# Fitting a nanobody to an Enterobacter cytochrome

The target is a cytochrome from Enterobacter kobei, possibly a single domain of it. The site spans two helical stretches and the loops beside them, and the binder is a 121-residue nanobody.

Target sequence: MNFEEMISALTPHREEVSIKGFKFYARPMTVQEFGEFFYAGKSEKDRNDLMILNCIQNEAGEKVFTDIEQISKLYTTVRSQLAHAVTKASILSDESPDETEKN

Starting nanobody: QVQLVESGGGLVQAGGSLRLSCAASGFTFSNSLFWWYRQAPGKEREWVAAIIIRRGAIWYADSVKGRFTISRDNAKNTVYLQMNSLKPEDTAVYYCNVWYLAGSSGLEEYWGQGTQVTVSA

Structure prediction before any mutation:
């Protein structure tokens, strides 16, 4: 096992998604983010925009989008793919994002 | 082929308890994210609790924290909502919702038909 394999095994998984040759990485939502993004009165579009804004990263782990207006310019299909990647990362994670402590 | 069958709704006096069930079929249960939503007459639908089945990660809306408990039974492919200390404000149709992995291509959402919960003063 090399260092990169060890780090991957000990850190939260990110879902890689490629769209038109551009690579994006979706991290899982935290418990707080689930509460904030899914509260009463929030539309599916607004929820998806928040997931994309907060959870879509480049390879280095930096946020790709810095405001909602950038996201609103994307094709609907692209926004759907990115939001689904965040949801997928959240359901396939073996560890809770809010509980990153190890035994 | 996906099914969500909700049950356990009914009429209860304030301070009482009910347990809702959502029996699921037609997808890999362990690779799914379940929500309980509710909708009161004249109100928008709102989430109340969620669970990621694989790791058991659980979330609650502030309005139900300490009173509602979401849980799962992997052997029965079933998600539960235990509702304690019920208030008239909890009166709503409660919906089971799932995001599940459909084949290799992505996630799909499915809504149950809902079950009525009525809490009398």
């Amino acid at each position: 096992m090399n260092f990169e394999e060890m780090i991957s095994a000990l850190t939260p998984h990110r879902e890689e998604v490629s769209i038109k040759g551009f690579k994006f990485y979706a991290r899982p939502m935290t418990v707080q983010e689930f509460g904030e993004f899914f509260y009463a009165g929030k539309s599916e579009k607004d929820r998806n925009d928040l997931m994309i804004l907060n959870c879509i990263q480049n390879e280095a782990g930096e946020k790709v989008f810095t405001d909602i207006e950038q996201i609103s310019k994307l094709y609907t299909t692209v926004r759907s793919q990115l939001a689904h990647a965040v949801t997928k990362a959240s359901i396939l994670s073996d560890e809770s994002p809010d509980e990153t402590e190890k035994n | 082929q996906v099914q969500l069958v909700e049950s356990g709704g009914g009429l209860v006096q304030a301070g009482g308890s009910l347990r809702l069930s959502c029996a699921a079929s037609g997808f890999t249960f362990s690779n799914s994210l379940f929500w309980w939503y509710r909708q009161a007459p004249g109100k928008e639908r709102e989430w109340v609790a969620a669970i990621i089945i694989r790791r058991g990660a659980i979330w609650y809306a502030d309005s139900v924290k300490g009173r509602f408990t979401i849980s799962r039974d992997n052997a029965k492919n079933t998600v539960y909502l235990q509702m304690n200390s019920l208030k008239p404000e909890d009166t709503a149709v409660y919906y089971c919702n799932v995001w599940y992995l459909a084949g290799s291509s992505g996630l799909e959402e499915y809504w149950g038909q809902g079950t009525q919960v009525t809490v009398s003063a």

All structures and outcomes here, whether gains, losses or ties, are computational predictions, not measurements. Numbering is sequential along each chain, not an antibody scheme, and residues are the binder's unless marked as the target's. Each trial mutates the best design so far, called the parent, which is kept unless a replacement is stated.

## The binding loops around target Ile91

What happens when Ile52Thr, Trp99Ile and Leu101Asp are combined? Ile52 rests on target Phe34, Ser90 and Ile91, Trp99 on target Thr87, and Leu101 on target Lys88. The variant scores far below the parent and has no reliable pose. Reduced nonpolar surface may be responsible.

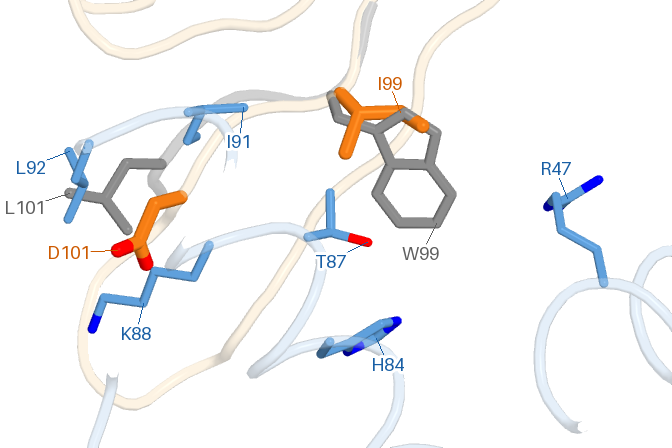
Leu101Asp and Trp99Ile, overlaid on the parent's pose near target Thr87 and Lys88, with old side chains gray, new ones orange and target residues blue. Each close-up shows one of several predicted models, with close polar atoms joined by dashes; the text follows the consensus of the predictions, so the two can differ.

How does Leu101Asn fare alone, at the contact with target Lys88? The calculation strongly disfavors it and cannot place the binder confidently. Leucine probably covers the hydrocarbon part of the lysine, a job that a polar amide does poorly.

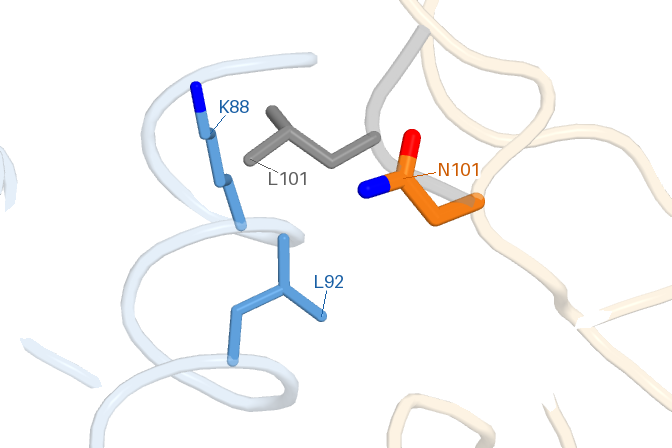
Leu101Asn beside target Lys88 and Leu92.

What do Ser32Gln, Arg55Thr and Ala57Val do together? Ser32 grazes target Ile91, Arg55 hydrogen-bonds to target Ser93 and lies against target Glu95, and Ala57 has no steady partner. The trio scores far below the parent, with an uncertain pose. Threonine may lack arginine's reach, though that mutation is not isolated.

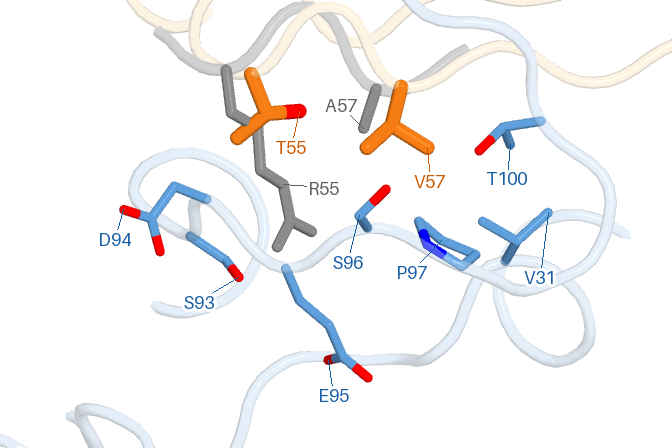
Arg55Thr and Ala57Val near target Val31, Ser93 and Glu95.

What about Ser32Thr, Leu33Phe, Ile52Leu and Leu107Phe? All four original residues touch target Ile91, Ser32 only faintly. Leu33 and Ile52 also meet target Phe34, and Leu107 meets target Thr87 and Lys88. The set is heavily disfavored, and no dependable complex emerges. The swaps largely preserve chemical character, so shape may be the problem.

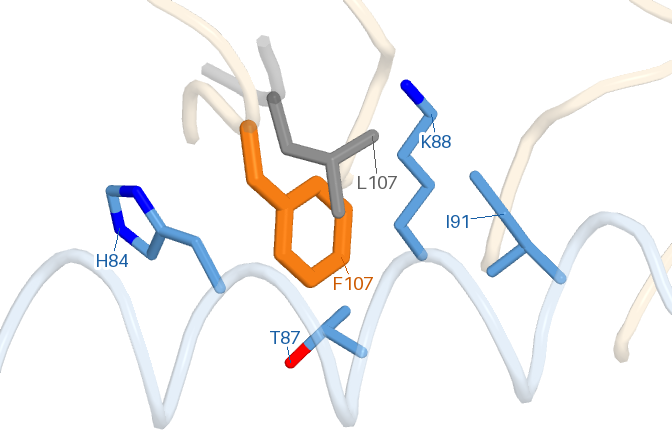
Leu107Phe, overlaid on the parent's pose near target Thr87, Lys88 and Ile91.

How does Leu101Lys compare with the leucine lying on target Lys88? It scores far below the parent, again without a trustworthy pose. Like charges could repel, but neutral asparagine also fares badly, so losing leucine's nonpolar packing is the simpler inference.

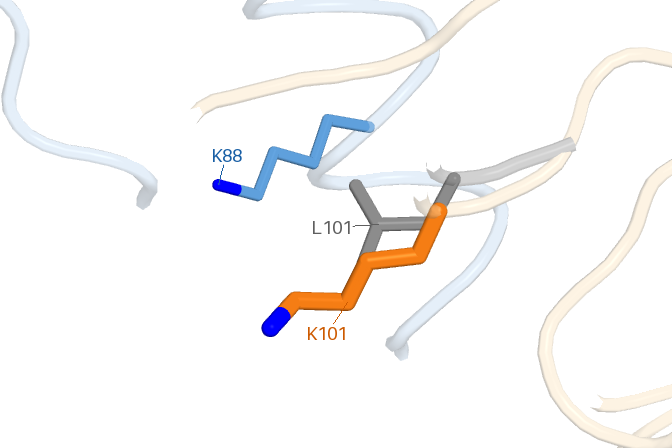
Leu101Lys beside target Lys88.

What follows from Ser32Gly, Leu33Gln and Ile52Phe? Ser32 skims target Ile91, while Leu33 and Ile52 press on both it and target Phe34. The calculation disfavors this variant by a wide margin and leaves its placement unresolved. A polar amide or a bulky ring might disturb this hydrophobic patch.

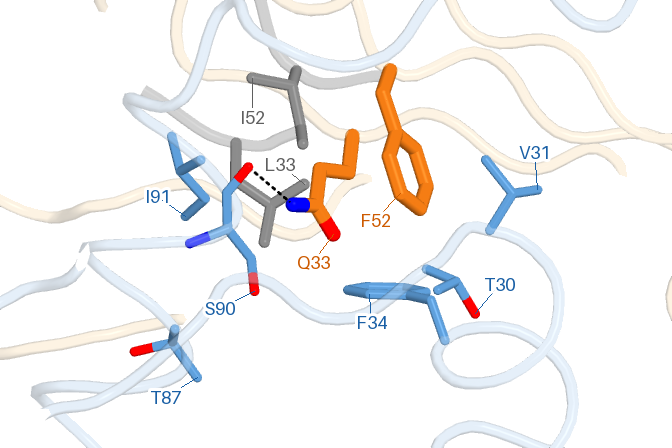
Ile52Phe and Leu33Gln near target Phe34 and Ile91.

## CDR1, CDR2 and the flanks of the site

What does Asn31Phe do where asparagine leans on target Leu92? It scores below the parent. A ring beside leucine seems chemically reasonable, and with no reliable pose the contacts offer no explanation.

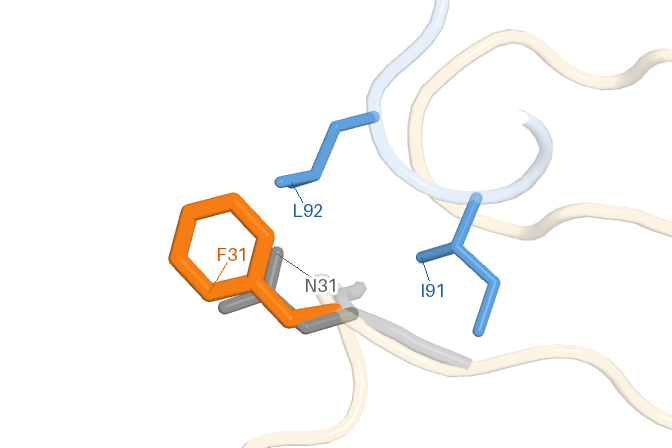
Asn31Phe beside target Ile91 and Leu92.

How do Ser32Asp, Trp35His, Arg54Asn and Arg55Tyr fare? Ser32 brushes target Ile91, and Trp35 lies on target Phe34 and Phe38. Arg54 forms a salt bridge with target Asp94, and Arg55 a hydrogen bond with target Ser93. The combination is disfavored, and its pose is uncertain. Removing both positive charges beside an acidic loop may contribute.

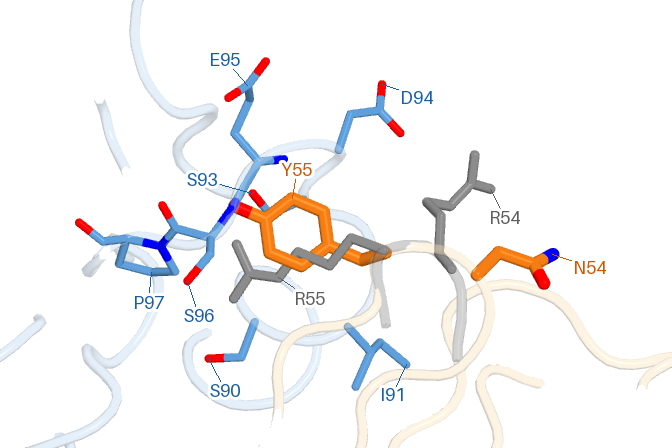
Arg55Tyr and Arg54Asn, overlaid on the parent's pose near target Ser93, Asp94 and Glu95.

What comes of Trp35Asp, Ile52Lys and Arg54Lys? Trp35 and Ile52 share target Phe34, reaching target Phe38 and Ile91 respectively, while Arg54 touches target Leu92 and pairs with target Asp94. The variant scores above the parent and replaces it.

The pose shifts. Asp35 hydrogen-bonds to target Tyr39, against which Ala50 and Trp59 now pack. Lys52 bonds to the target backbone at Ser90 and Ser93, and Lys54 to that of Leu92 while keeping the salt bridge. Removing the bulky tryptophan may let the binder settle around the tyrosine, but no single mutation can take the credit.

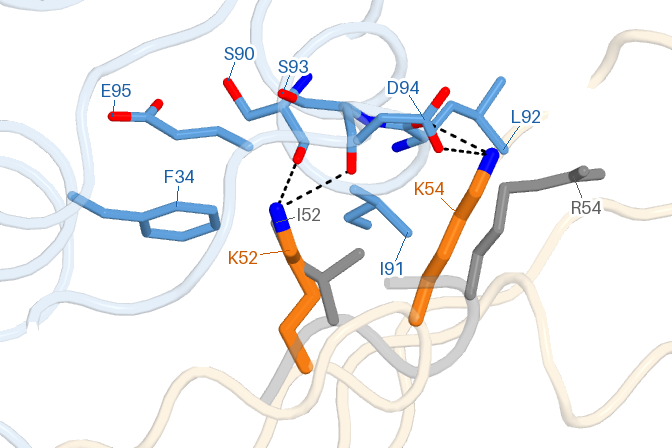
Arg54Lys and Ile52Lys near target Ser90, Leu92, Ser93 and Asp94.

What does Ser32Tyr change, given serine's glancing contact with target Ile91? The calculation disfavors it. Tyrosine makes the same marginal contact, while Lys54 loses its hydrogen bond to target Leu92. The ring may disturb the neighboring loop for no return.

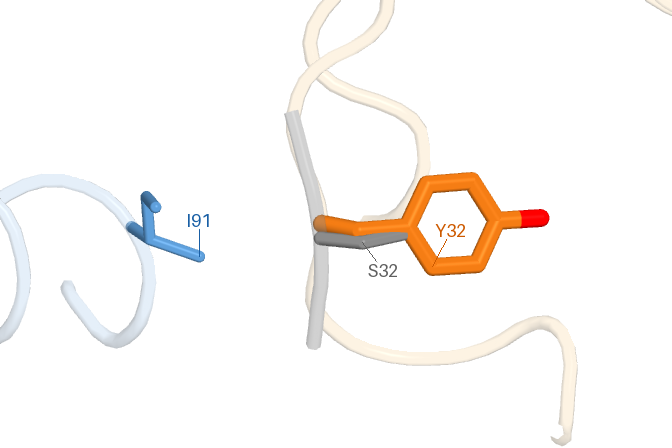
Ser32Tyr beside target Ile91.

How does Arg55Phe fare, with arginine now resting on target Asp94? It scores about level with the parent, which stays. Phenylalanine lies against target Asp94 and Glu95, suggesting that packing can stand in for charge here.

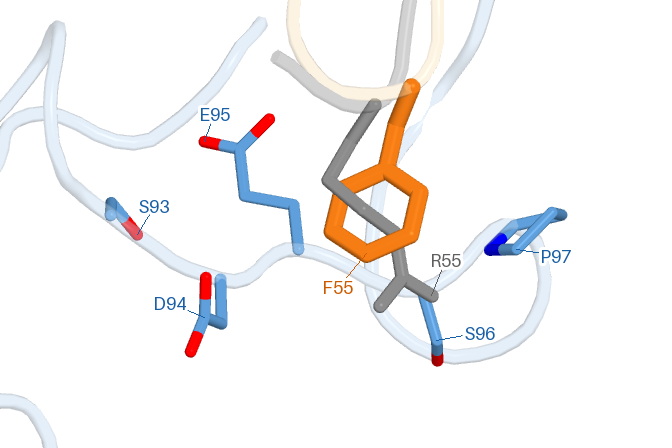
Arg55Phe beside target Asp94 and Glu95.

What is the effect of Asp35Trp, Ser105Leu and Gly106Asn? Asp35 hydrogen-bonds to target Tyr39, the backbone of Ser105 bonds to target Lys88, and Gly106 has no lasting contact. The result falls far below the parent, with no dependable pose. Tryptophan cannot accept a hydrogen bond as aspartate does and may crowd the tyrosine, although the other mutations could contribute.

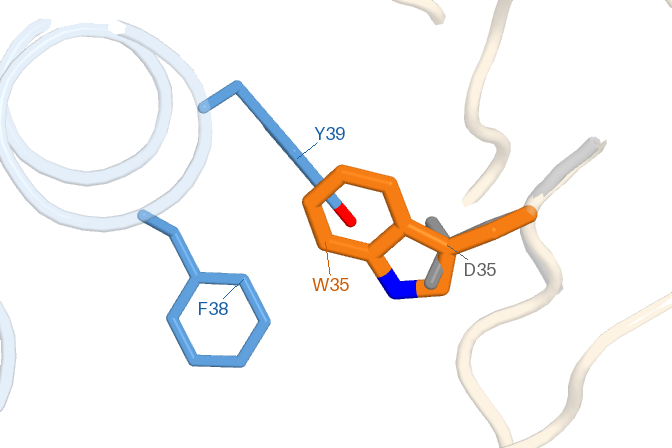
Asp35Trp, overlaid on the parent's pose near target Phe38 and Tyr39.

What happens with Leu33Pro, where leucine nestles among target Phe34, Phe38 and Ile91? It is strongly disfavored, and the binder cannot be placed reliably. Proline probably shortens the hydrophobic reach and may distort the backbone.

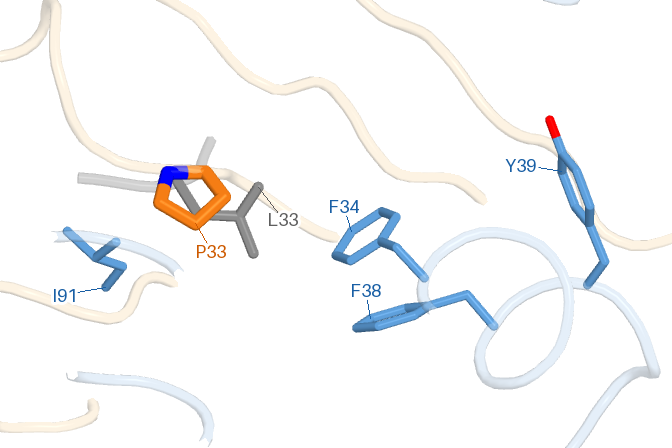
Leu33Pro near target Phe34, Phe38 and Ile91.

## CDR3 and CDR2 across the helical face

How does Leu101Tyr compare with a leucine that now spans target Lys88 and Leu92? It scores below the parent. Tyrosine packs on and hydrogen-bonds to target Lys88, Arg55 gains a salt bridge to target Asp94, and Trp99 reaches target Ile91. However, both residue 101's packing and Lys54's hydrogen bond at target Leu92 disappear, which may outweigh those additions.

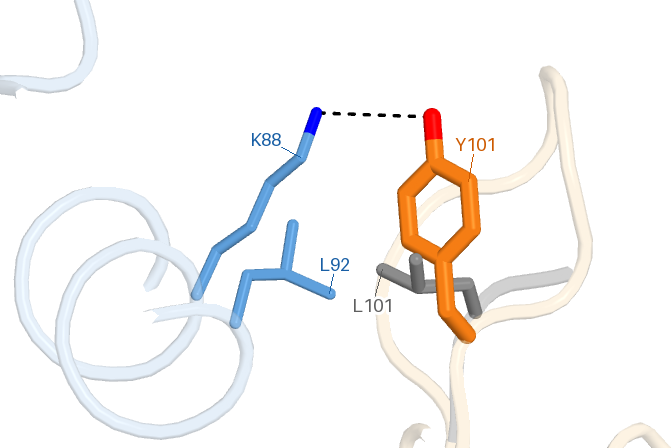
Leu101Tyr beside target Lys88 and Leu92.

What do Ala57Asp, Ile58Asp, Trp99Ser and Gly106Asn bring? Ala57 touches target Pro97, Ile58 grazes target Glu101, Trp99 rests on target Phe38, and Gly106 has no steady partner. The calculation favors this variant, making it the new parent. Asp57 packs on target Val31, Asp58 has no stable contact, and Ser99 and Asn106 merely brush target Ile91 and His84 respectively. Lys54 trades its salt bridge with target Asp94 for simple packing. These contacts do not explain the gain.

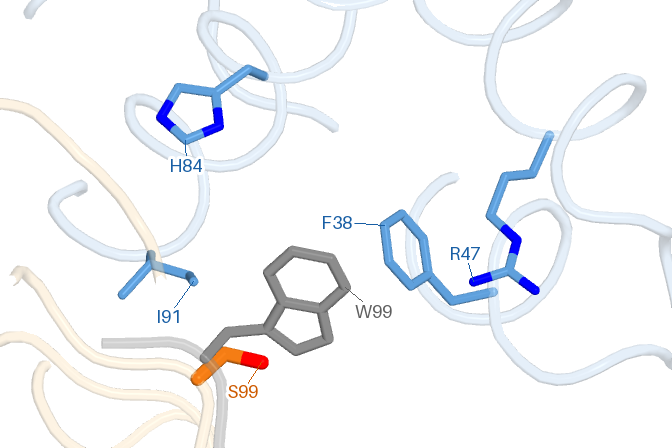
Trp99Ser near target Phe38, Arg47 and Ile91.

What about Asp35Glu, Ser99Arg, Leu101Glu and Leu107Phe? Asp35 bonds to target Tyr39, Ser99 skims target Ile91, Leu101 covers target Lys88 and Leu92, and Leu107 lies along target His84, Thr87, Lys88 and Ile91. The set scores far below the parent.

Glu35 keeps the hydrogen bond, but Arg99, packing on target Phe38, comes close to the like-charged target Arg47. Glu101 only grazes target Leu92. Phe107 reaches target Leu92 but leaves target His84 and Thr87, and Asp57 leaves target Val31. Repulsion and lost packing probably both contribute.

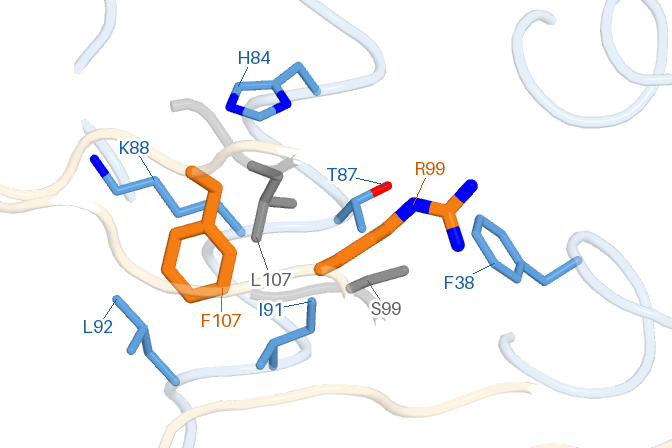
Leu107Phe and Ser99Arg near target Phe38, His84, Lys88 and Ile91.

What does Lys52Ile do, where lysine touches target Ile91 and hydrogen-bonds to the target backbone at Ser90 and Ser93? It scores above the parent and takes its place. Isoleucine packs on target Phe34, and Asn106 settles against target His84. Nonpolar packing seems worth more here than hydrogen bonds that require stripping water from a charged group.

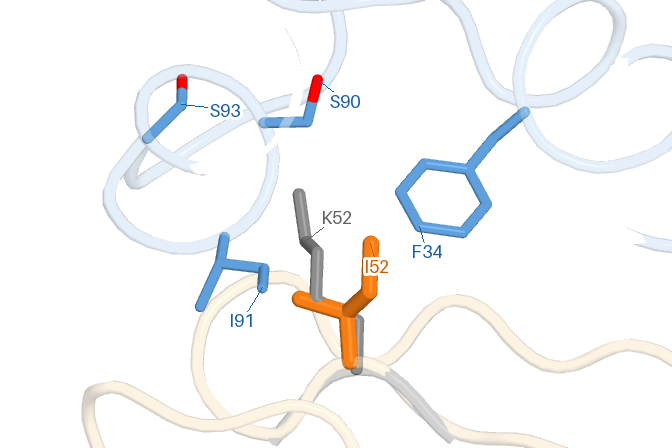
Lys52Ile near target Phe34, Ser90 and Ile91.

How do Asn31Met, Ser32Tyr, Lys54Thr and Asp57Met fare together? Asn31 touches target Leu92, Ser32 brushes target Ile91, Lys54 bonds to the target's Leu92 backbone, and Asp57 meets target Val31. The calculation heavily disfavors them and finds no reliable pose. Ser32Tyr is already unfavorable alone, and threonine may be too short to replace lysine.

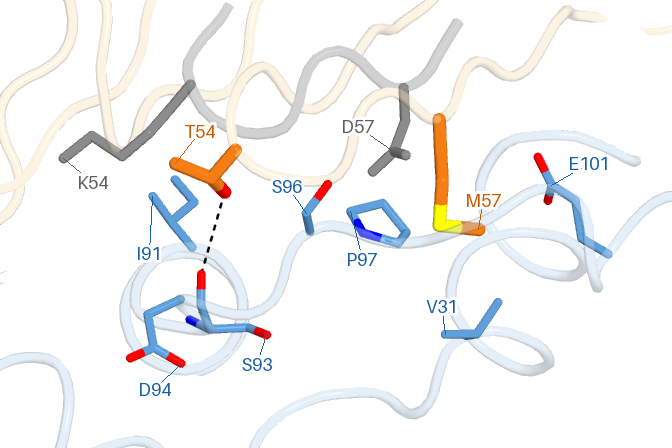
Lys54Thr and Asp57Met near target Val31, Ser93 and Asp94.

## The whole interface

The best design carries Trp35Asp, Arg54Lys, Ala57Asp, Ile58Asp, Trp99Ser and Gly106Asn, with Ile52 restored. It scores far above the start, and its predicted interface is confident.

Best design: QVQLVESGGGLVQAGGSLRLSCAASGFTFSNSLFDWYRQAPGKEREWVAAIIIKRGDDWYADSVKGRFTISRDNAKNTVYLQMNSLKPEDTAVYYCNVSYLAGSSNLEEYWGQGTQVTVSA

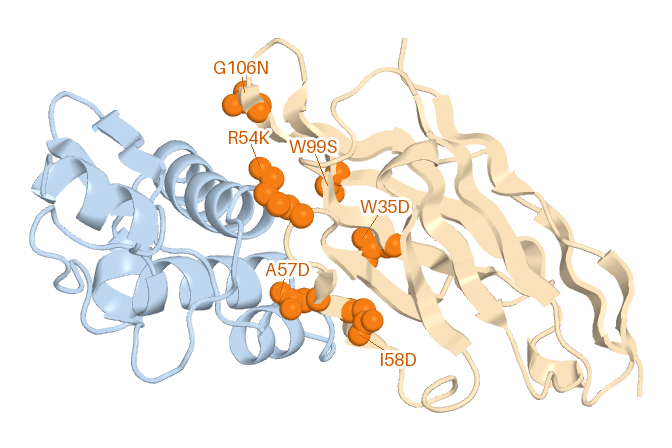
The final complex, with the target pale blue, the binder pale orange and side chains that differ from the start as orange spheres.

The predictions favor aliphatic side chains on the target's nonpolar surfaces: Leu33 and Ile52 at target Phe34, Leu101 across target Lys88 and Leu92, and Leu107 along the helix from target His84 to Ile91. Single mutations support the choices at 33, 52 and 101.

Around target Tyr39, the favored design places a hydrogen-bond acceptor, Asp35, alongside packing from Trp47, Ala50 and Trp59. Along the target's Leu92–Glu95 stretch it uses long side chains: Lys54 donates a backbone hydrogen bond, while position 55 accepts arginine or phenylalanine. The support for 35 and 54 comes only from combined mutations.

The predictions argue against polar or charged replacements for Leu101, proline at 33 and aromatic rings at 31 or 32. More tentatively, they discourage phenylalanine at 107 and a positive charge at 99, near target Arg47.